# Side-chain replacements in a nanobody against a bacterial nucleotidyltransferase domain

## The starting interface

The starting design is a 117-residue nanobody directed at a bacterial nucleotidyltransferase domain protein.

Target: MPINEEILKIKDIILNSVDCERIYLFGSYAYGTPTADSDYDFYVVLKDDFPEKPIIAMEMINRSLMNFNTRMPIDVLANYKNRFEYRSSQPTIERKINKEGILLYG

Starting nanobody: QVQLQESGGGLVQAGGSLRLSCKASGIEFFVDQLTWYRQAPGKERELVALITFFGRRRTVDSVKGRFTISRDNVQNTVYLEMNNLKPEDTAVYYCNADLYDEVEDYWGQGTQVTVSS

Predicted structure:
């Protein structure tokens, strides 16, 4: 599926919300066939020196997205770069994202 | 010494329901994110659902509307309510916690769910 205008706008909002190394699109819009019930799924690789825990980064991004008008729910996951790399070596969602996700920024 | 222990798996007919539990011990339950994965025979482990400290929940598309994740802070337990089960839901279900320290992630031993037609 081609990257649509909404996905690019969400990526820009994320970039303005947190200091990050990479942003991936994953899930149905990256490697599946999206349906009417599908979420937009983003994974944010934070810099290792990002000053907050990843759960706080996710809330910062969610707050920035509150007024973005889209039909689809937007899900955001985040972790530090060193945790993303470690978990990519394990059978986790990060491995699938690193292998099959669409890199939107980085 | 955090430990995660899954329970609630079993054999169920298609259309049936199960409730899985993941009990955390050795730490206060304020784990930032607790995740359910599953692994079917011959397939890679895949994300099923997660819940965060702030109560945000996510389920993957293949189980959306059928599975619900919740948490009970008094019991230090996260639940996966599985309804309208299908044979393709057959897998070992694992819970996982990331505490963002330098140690490895915490995984449970897994609980088998088998859905017969």
């Amino acid at each position: 599926m081609p990257i649509n205008e909404e996905i690019l706008k969400i990526k820009d909002i994320i970039l303005n919300s947190v200091d990050c190394e990479r942003i991936y699109l994953f899930g149905s819009y990256a490697y599946g066939t999206p349906t009417a019930d599908s979420d937009y799924d983003f994974y944010v690789v934070l810099k290792d020196d990002f000053p907050e825990k990843p759960i706080i980064a996710m809330e910062m991004i969610n707050r920035s997205l509150m007024n973005f008008n889209t039909r689809m729910p937007i899900d955001v996951l985040a972790n530090y770069k060193n945790r993303f790399e470690y978990r990519s070596s394990q059978p986790t969602i990060e491995r699938k994202i690193n292998k099959e996700g669409i890199l939107l920024y980085g | 010494q955090v430990q995660l222990q899954e329970s609630g798996g079993g054999l169920v007919q298609a259309g049936g329901s199960l409730r899985l539990s993941c009990k955390a011990s050795g730490i206060e339950f304020f784990v930032d994110q607790l995740t359910w994965y599953r692994q079917a025979p011959g397939k890679e482990r895949e994300l099923v659902a997660l819940i965060t400290f702030f109560g945000r929940r996510r389920t993957v598309d293949s189980v959306k509307g059928r599975f619900t994740i919740s948490r009970d802070n008094v019991q230090n337990t996260v639940y996966l309510e599985m309804n309208n089960l299908k044979p393709e839901d057959t897998a070992v279900y694992y819970c996982n916690a990331d505490l963002y320290d330098e140690v490895e992630d915490y995984w449970g031993q897994g609980t088998q769910v088998t859905v017969s037609s």

All structures and binding effects here are a prediction model's estimates, presumably reasonable but never measured. Numbering is sequential along each chain and follows no antibody scheme.

The binder's CDR1 and CDR2 lie against the target helix bearing I55, I56, E59 and N62, and CDR2 also reaches target strand residues D41, D75 and L77. CDR3 meets target K53, N79, R83, Y86 and R87. The framework covers the target's P91–I93 stretch and makes polar contacts with its S28 and D37–D39. Each variant is built on the running best and compared with it.

## CDR2 and CDR3 along the helices

The first variant combines F53L and D98E. Binder F53 only grazes target I55, while D98 hydrogen-bonds to target N79 and forms a salt bridge with R83. The pair is predicted to stabilize the complex and becomes the running best. L53 rests against target I55. The longer E98 keeps the N79 bond and pairs with target R87, despite the nearby negative E94. Either replacement could explain the gain.

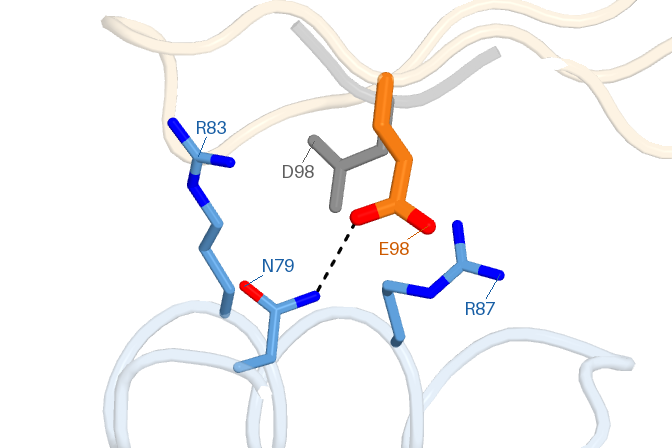
D98E near target N79, R83 and R87, with the old side chain gray, the new one orange and target residues blue. The close-ups each come from a single predicted structure, whose polar contacts are dashed; the text goes by what most predictions agree on, which may be fewer bonds.

F54Y and E98L alter the binder ring touching target I55, I56 and E59, and the glutamate bound to target N79 and R87. The predicted call is sharply reduced binding. No reliable pose emerges. Leucine cannot make glutamate's polar bonds, which may contribute, but the tyrosine's share is unknown.

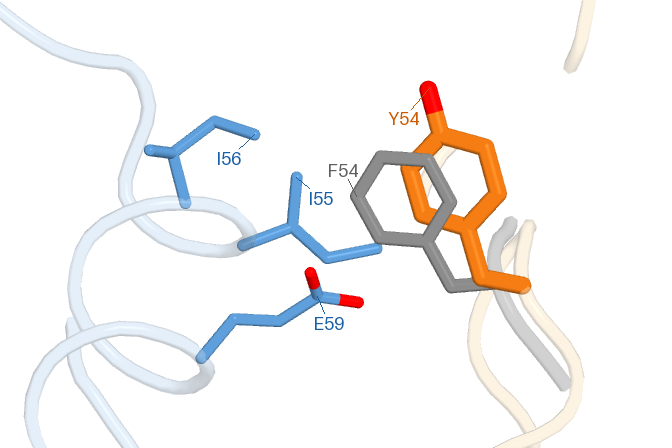
F54Y with target I55, I56 and E59.

L50S and L53Y replace binder leucines that touch target L77 and I55, respectively. Predicted affinity decreases greatly. The model cannot place this variant with confidence, so lost hydrophobic contact at 50 and crowding at 53 are only possibilities.

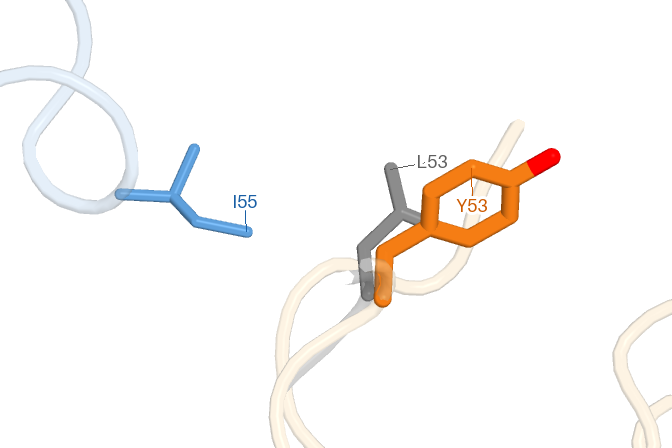
L53Y beside target I55.

## CDR2 at the strands

R58Y replaces a binder arginine that lies against target F26 and D41 and forms a salt bridge with the latter. The computed binding verdict is much improved, and Y58 is carried forward. The ring contacts target F26, D41, D75 and L77. Despite its aspartates, this patch apparently rewards broad aromatic coverage more than a complementary charge.

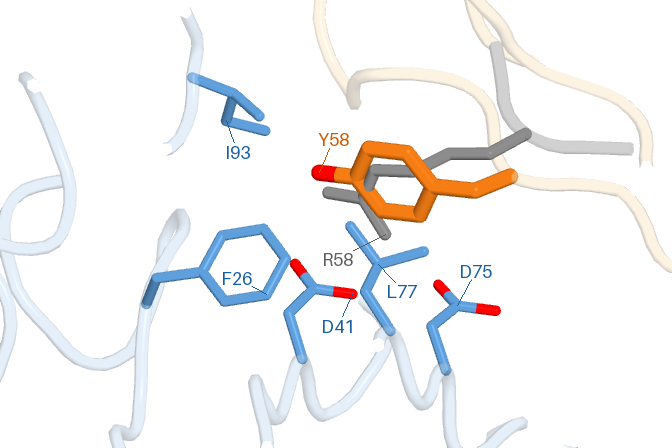
R58Y with target F26, D41, D75, L77 and I93.

R56K and Y58S change that ring together with binder R56, which pairs with target E59 and touches N62. The modelled complex is strongly destabilized. K56 turns to target D75, and S58 hydrogen-bonds to the same residue. These polar links probably cannot make up for the lost ring and E59 bridge. Binder D32 also leaves target K53 and I55.

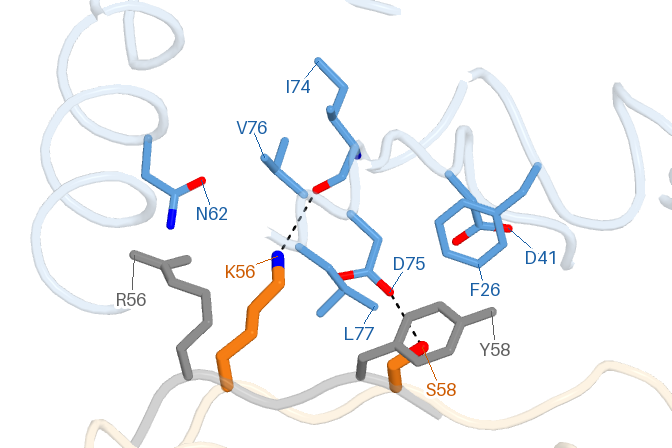
Y58S and R56K with target F26, D41, N62, I74, D75, V76 and L77.

## The CDR3 loop, with CDR2 position 58

D101W changes a binder aspartate that has no consistent target contact. It is predicted to reduce binding severely. No dependable pose results, and the contacts offer no explanation, although a bulky indole might disturb the loop.

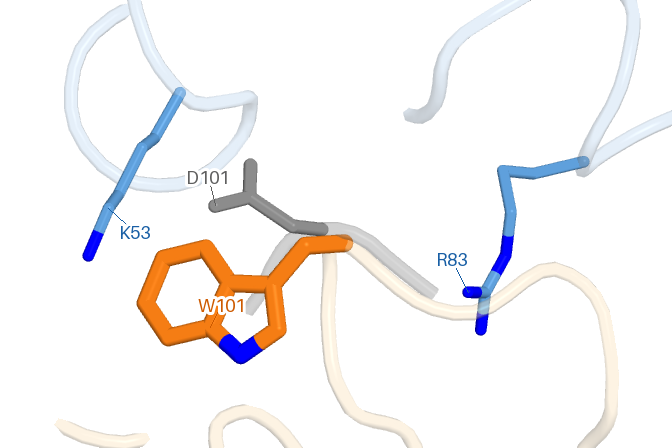
D101W near target K53 and R83.

Y100V replaces the binder tyrosine lying against target K53. Expected affinity decreases markedly. V100 only brushes target K53 and R83, and the neighbors change partners: binder D32 leaves K53 and I55 for R83, while D101 takes up K53. Binder F54 also loses target I56. Valine's branching near the backbone may reshape the loop.

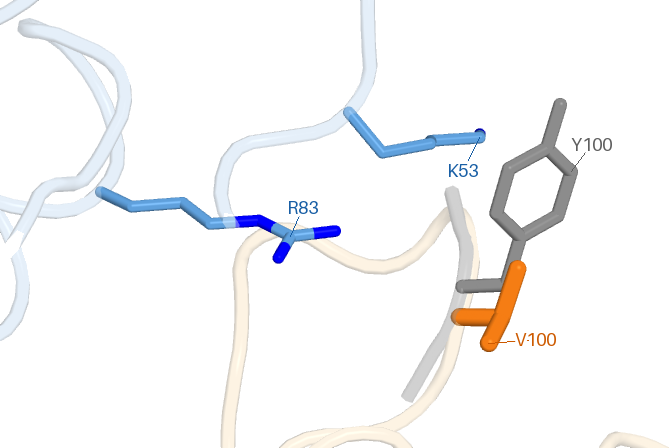
Y100V near target K53 and R83.

Y58R and E102Y change the binder ring on the target's F26–L77 patch and a glutamate whose backbone bonds to target R83. The predicted verdict is much worsened binding. Y102 keeps the backbone bond. R58 forms salt bridges with target D41 and D75 but gives up F26 and L77. This agrees with the earlier preference for tyrosine, though E102Y may contribute.

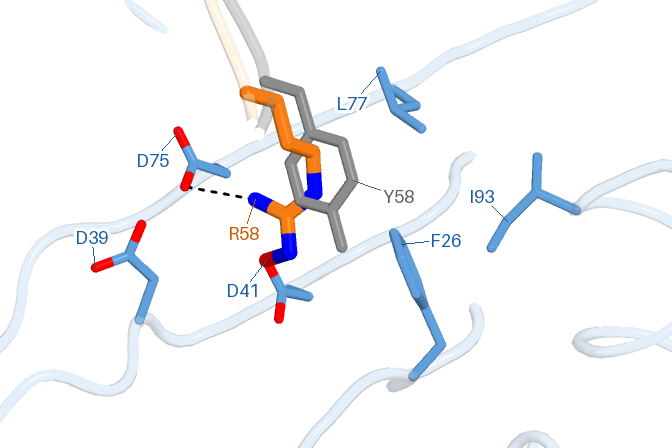
Y58R with target F26, D39, D41, D75, L77 and I93.

## The I55 helix and the R87 face

R56T shortens the binder side chain that pairs with target E59 and touches N62. The predicted stability of the complex is essentially unchanged, and the running best keeps arginine. T56 hydrogen-bonds to E59, and binder R45 gains a bond to the backbone of target P91. A positive charge at 56 therefore seems dispensable.

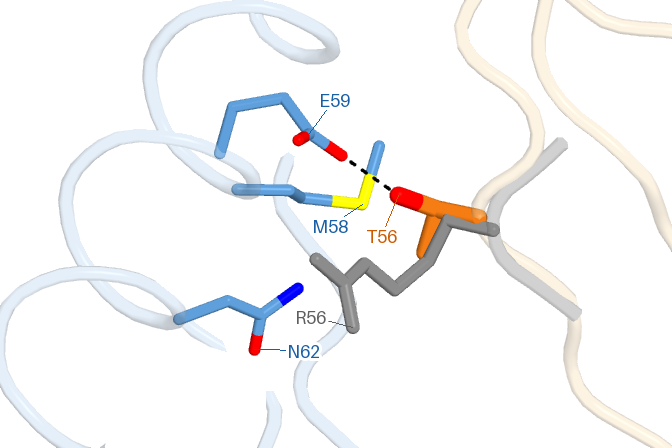
R56T with target M58, E59 and N62.

F54I and D101E replace the binder ring on target I55 and I56 and the aspartate that lacks a steady partner. The computed call is reduced binding. I54 touches target I55 and E59, while E101 pairs with target K53. Binder D32 loses target I55, so the new salt bridge may come at the cost of fit along the helix.

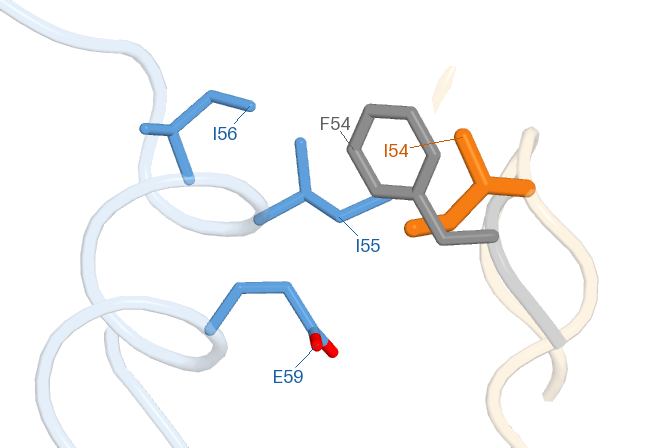
F54I with target I55, I56 and E59.

E98Q and E104W alter the binder glutamates that engage target N79 and R87, and target Y86, respectively. Predicted affinity falls steeply. Q98 still contacts N79 and R87 but forms no salt bridge, and W104 stays against Y86. Binder D32 again loses target I55. Removing negative charges near the target's arginines is a plausible cause.

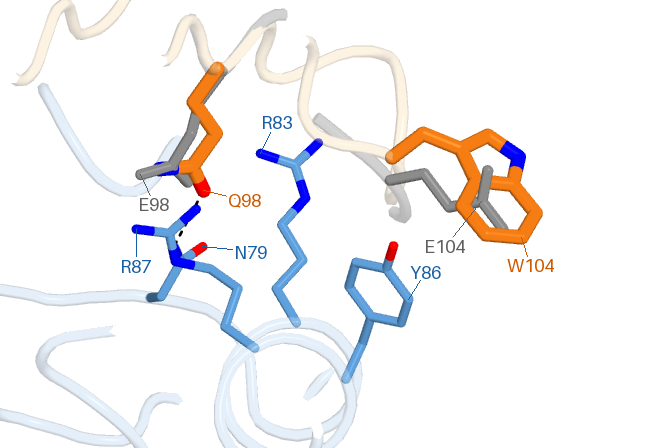
E98Q and E104W with target N79, R83, Y86 and R87.

D32G accompanies F54Y. Binder D32 pairs with target K53 and touches I55, while F54 contacts target I55 and I56. Binding is predicted to worsen greatly. The variant has no trustworthy pose. Glycine removes the charged side chain, but its effect cannot be separated from the tyrosine's.

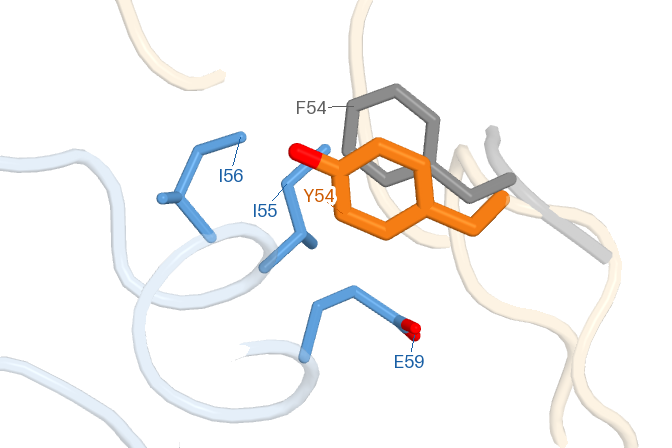
F54Y with target I55, I56 and E59, the variant laid onto the earlier design's pose.

Q33V and F54L change a binder glutamine that skims target I55 and M58 and the ring on target I55 and I56. They are predicted to stabilize the complex, and both enter the running best. V33 only grazes I55, while L54 sits against it. Elsewhere, binder N96 regains a hydrogen bond to target R87, the Y100 backbone bonds to target R83, and V103 meets target N82. The smaller side chains may let the nanobody seat better, though neither is tested alone.

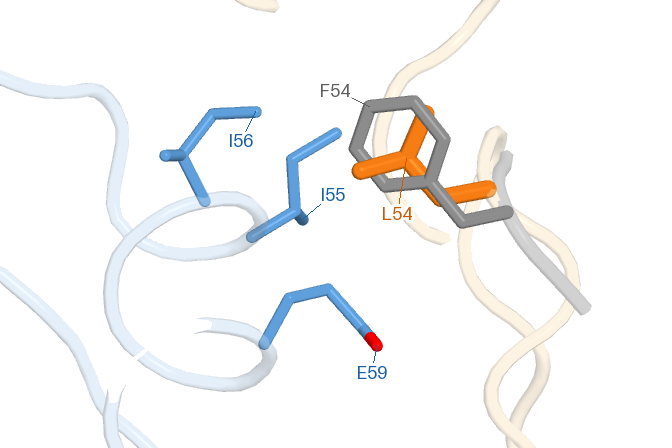
F54L with target I55, I56 and E59.

## Loop positions around K53, E59 and R83

Y100W enlarges a binder residue that now contacts the target through a backbone bond to R83. The predicted call is no appreciable effect on binding, so tyrosine stays. W100 keeps the same bond, and the larger ring finds no additional partner.

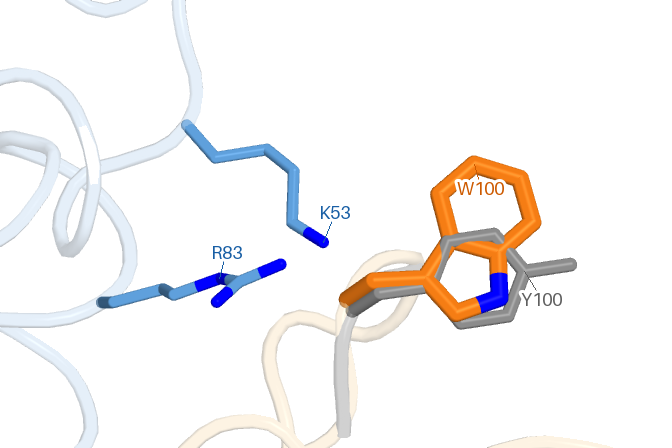
Y100W near target K53 and R83.

R56N replaces the binder arginine engaging target E59 and N62. Modelled affinity decreases substantially. N56 makes only glancing contact with target I55 and N62 and no bond to E59. Binder T52 also loses target M58, and Y100 loses its backbone bond to target R83. Since threonine was tolerated while bonding to E59, that link probably matters more than charge or length.

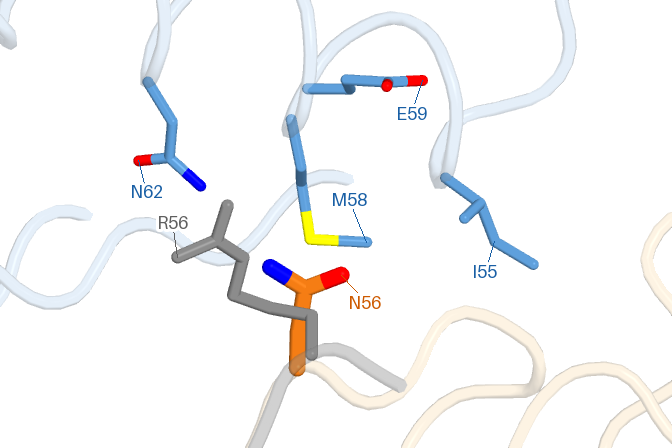
R56N with target I55, M58, E59 and N62.

L54Y and L99F introduce rings where the binder touches target I55 and where its backbone bonds to target R83. The predicted verdict is worsened binding. Both contacts survive, but binder D32 loses target K53 and I55, and T52 loses target M58. The added bulk may displace these neighbors from the helix.

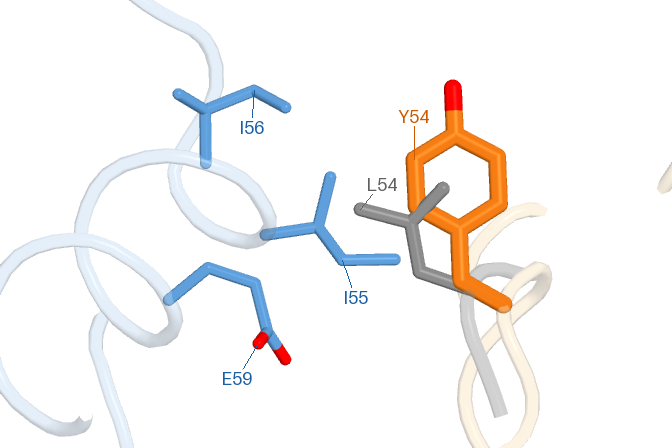
L54Y with target I55, I56 and E59.

Y100N puts a small polar residue at the binder position whose backbone bonds to target R83. The complex is predicted to be about as stable, and the running best is retained. N100 exchanges that bond for contact with target K53, and binder V103 loses R83. Here a ring seems unnecessary, which suggests that valine's penalty reflected its shape or the earlier background more than its size.

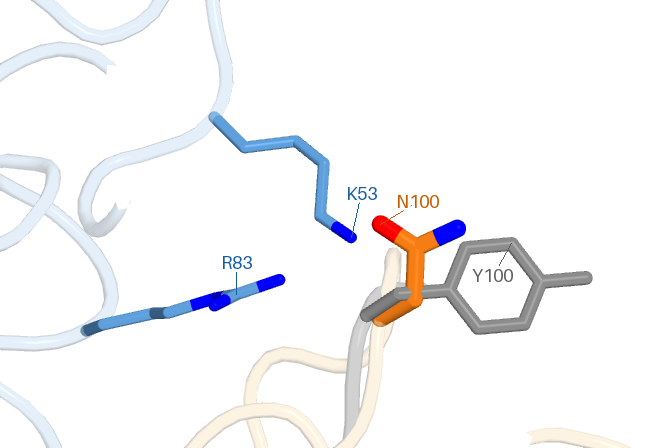
Y100N near target K53 and R83.

## CDR1, the strand patch and CDR3

D32Y and E104L replace the binder aspartate on target K53 and I55 and the glutamate against target Y86. The computed call is greatly reduced binding. The model settles on no credible pose. Loss of the K53 salt bridge is one candidate cause, but E104L may also matter.

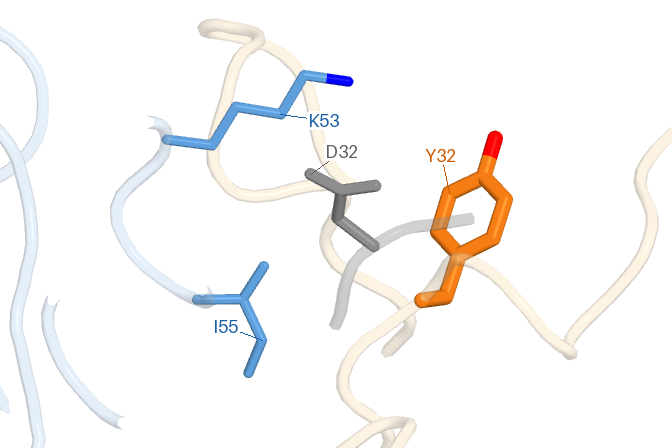
D32Y with target K53 and I55.

Y58A and E102D shorten the binder residue covering target F26, D41, D75 and L77 and the one whose backbone bonds to target R83. Predicted affinity decreases. D102 keeps its bond, whereas A58 scarcely reaches D75 and L77, making the missing ring the likelier cause. Binder D32, T52 and L99 also lose contacts with target I55, M58 and R83, respectively.

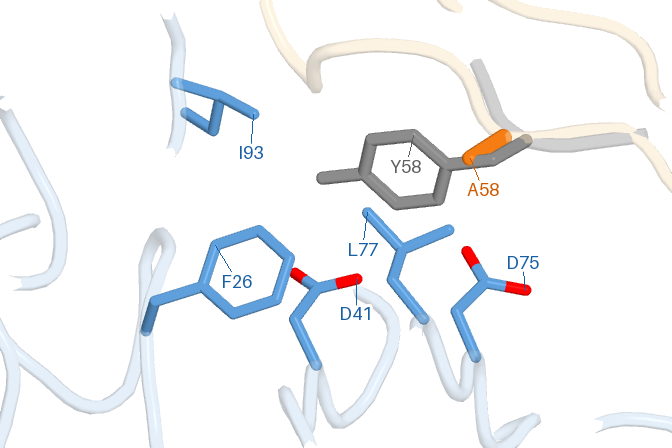
Y58A with target F26, D41, D75, L77 and I93.

## What the target favors

The best design overall carries Q33V, F53L, F54L, R58Y and D98E. Its interface is modelled with confidence, and it is predicted to bind far better than the starting nanobody.

Final nanobody: QVQLQESGGGLVQAGGSLRLSCKASGIEFFVDVLTWYRQAPGKERELVALITLLGRRYTVDSVKGRFTISRDNVQNTVYLEMNNLKPEDTAVYYCNAELYDEVEDYWGQGTQVTVSS

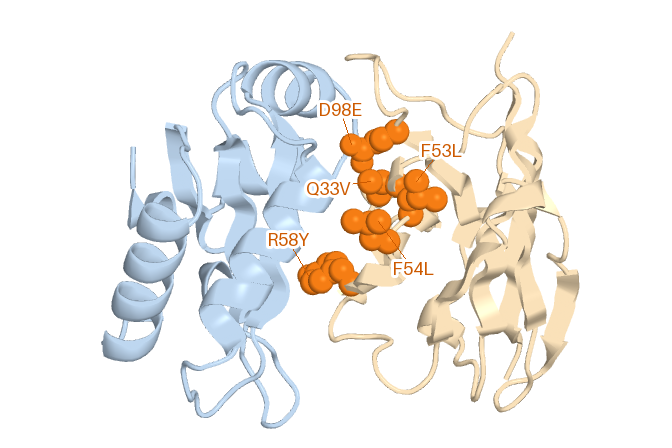
The final complex, with the target pale blue, the binder pale orange and side chains that differ from the start as orange spheres.

The predictions most clearly favor tyrosine at binder position 58, covering target F26, D41, D75 and L77. Arginine does much worse there, and variants with serine or alanine also decline. Along the target's I55 helix, they favor aspartate at binder 32 to pair with K53, and a residue at 56 that bonds to E59, either arginine or threonine. Leucines at 53 and 54 and valine at 33 are supported only as parts of paired replacements.

The target's R83–R87 face appears to suit an acidic CDR3, with binder E98 and D105 pairing with R87 and the loop backbone bonding to R83. Binder position 100 accepts tyrosine, tryptophan or asparagine in the final background. The framework contacts, including binder Y37, R45, L47 and W107 over target P91–I93, persist but are untested.

The predictions argue against asparagine at 56, valine at 100 and tryptophan at 101. Less certainly, because the evidence comes from pairs, they disfavor tyrosine at 53 or 54, serine at 50, and removal of the acids at 32, 98 or 104. Loss of contact between binder D32 and target I55 recurs among the variants predicted to be weaker, so a new salt bridge is unlikely to help if it disturbs that fit.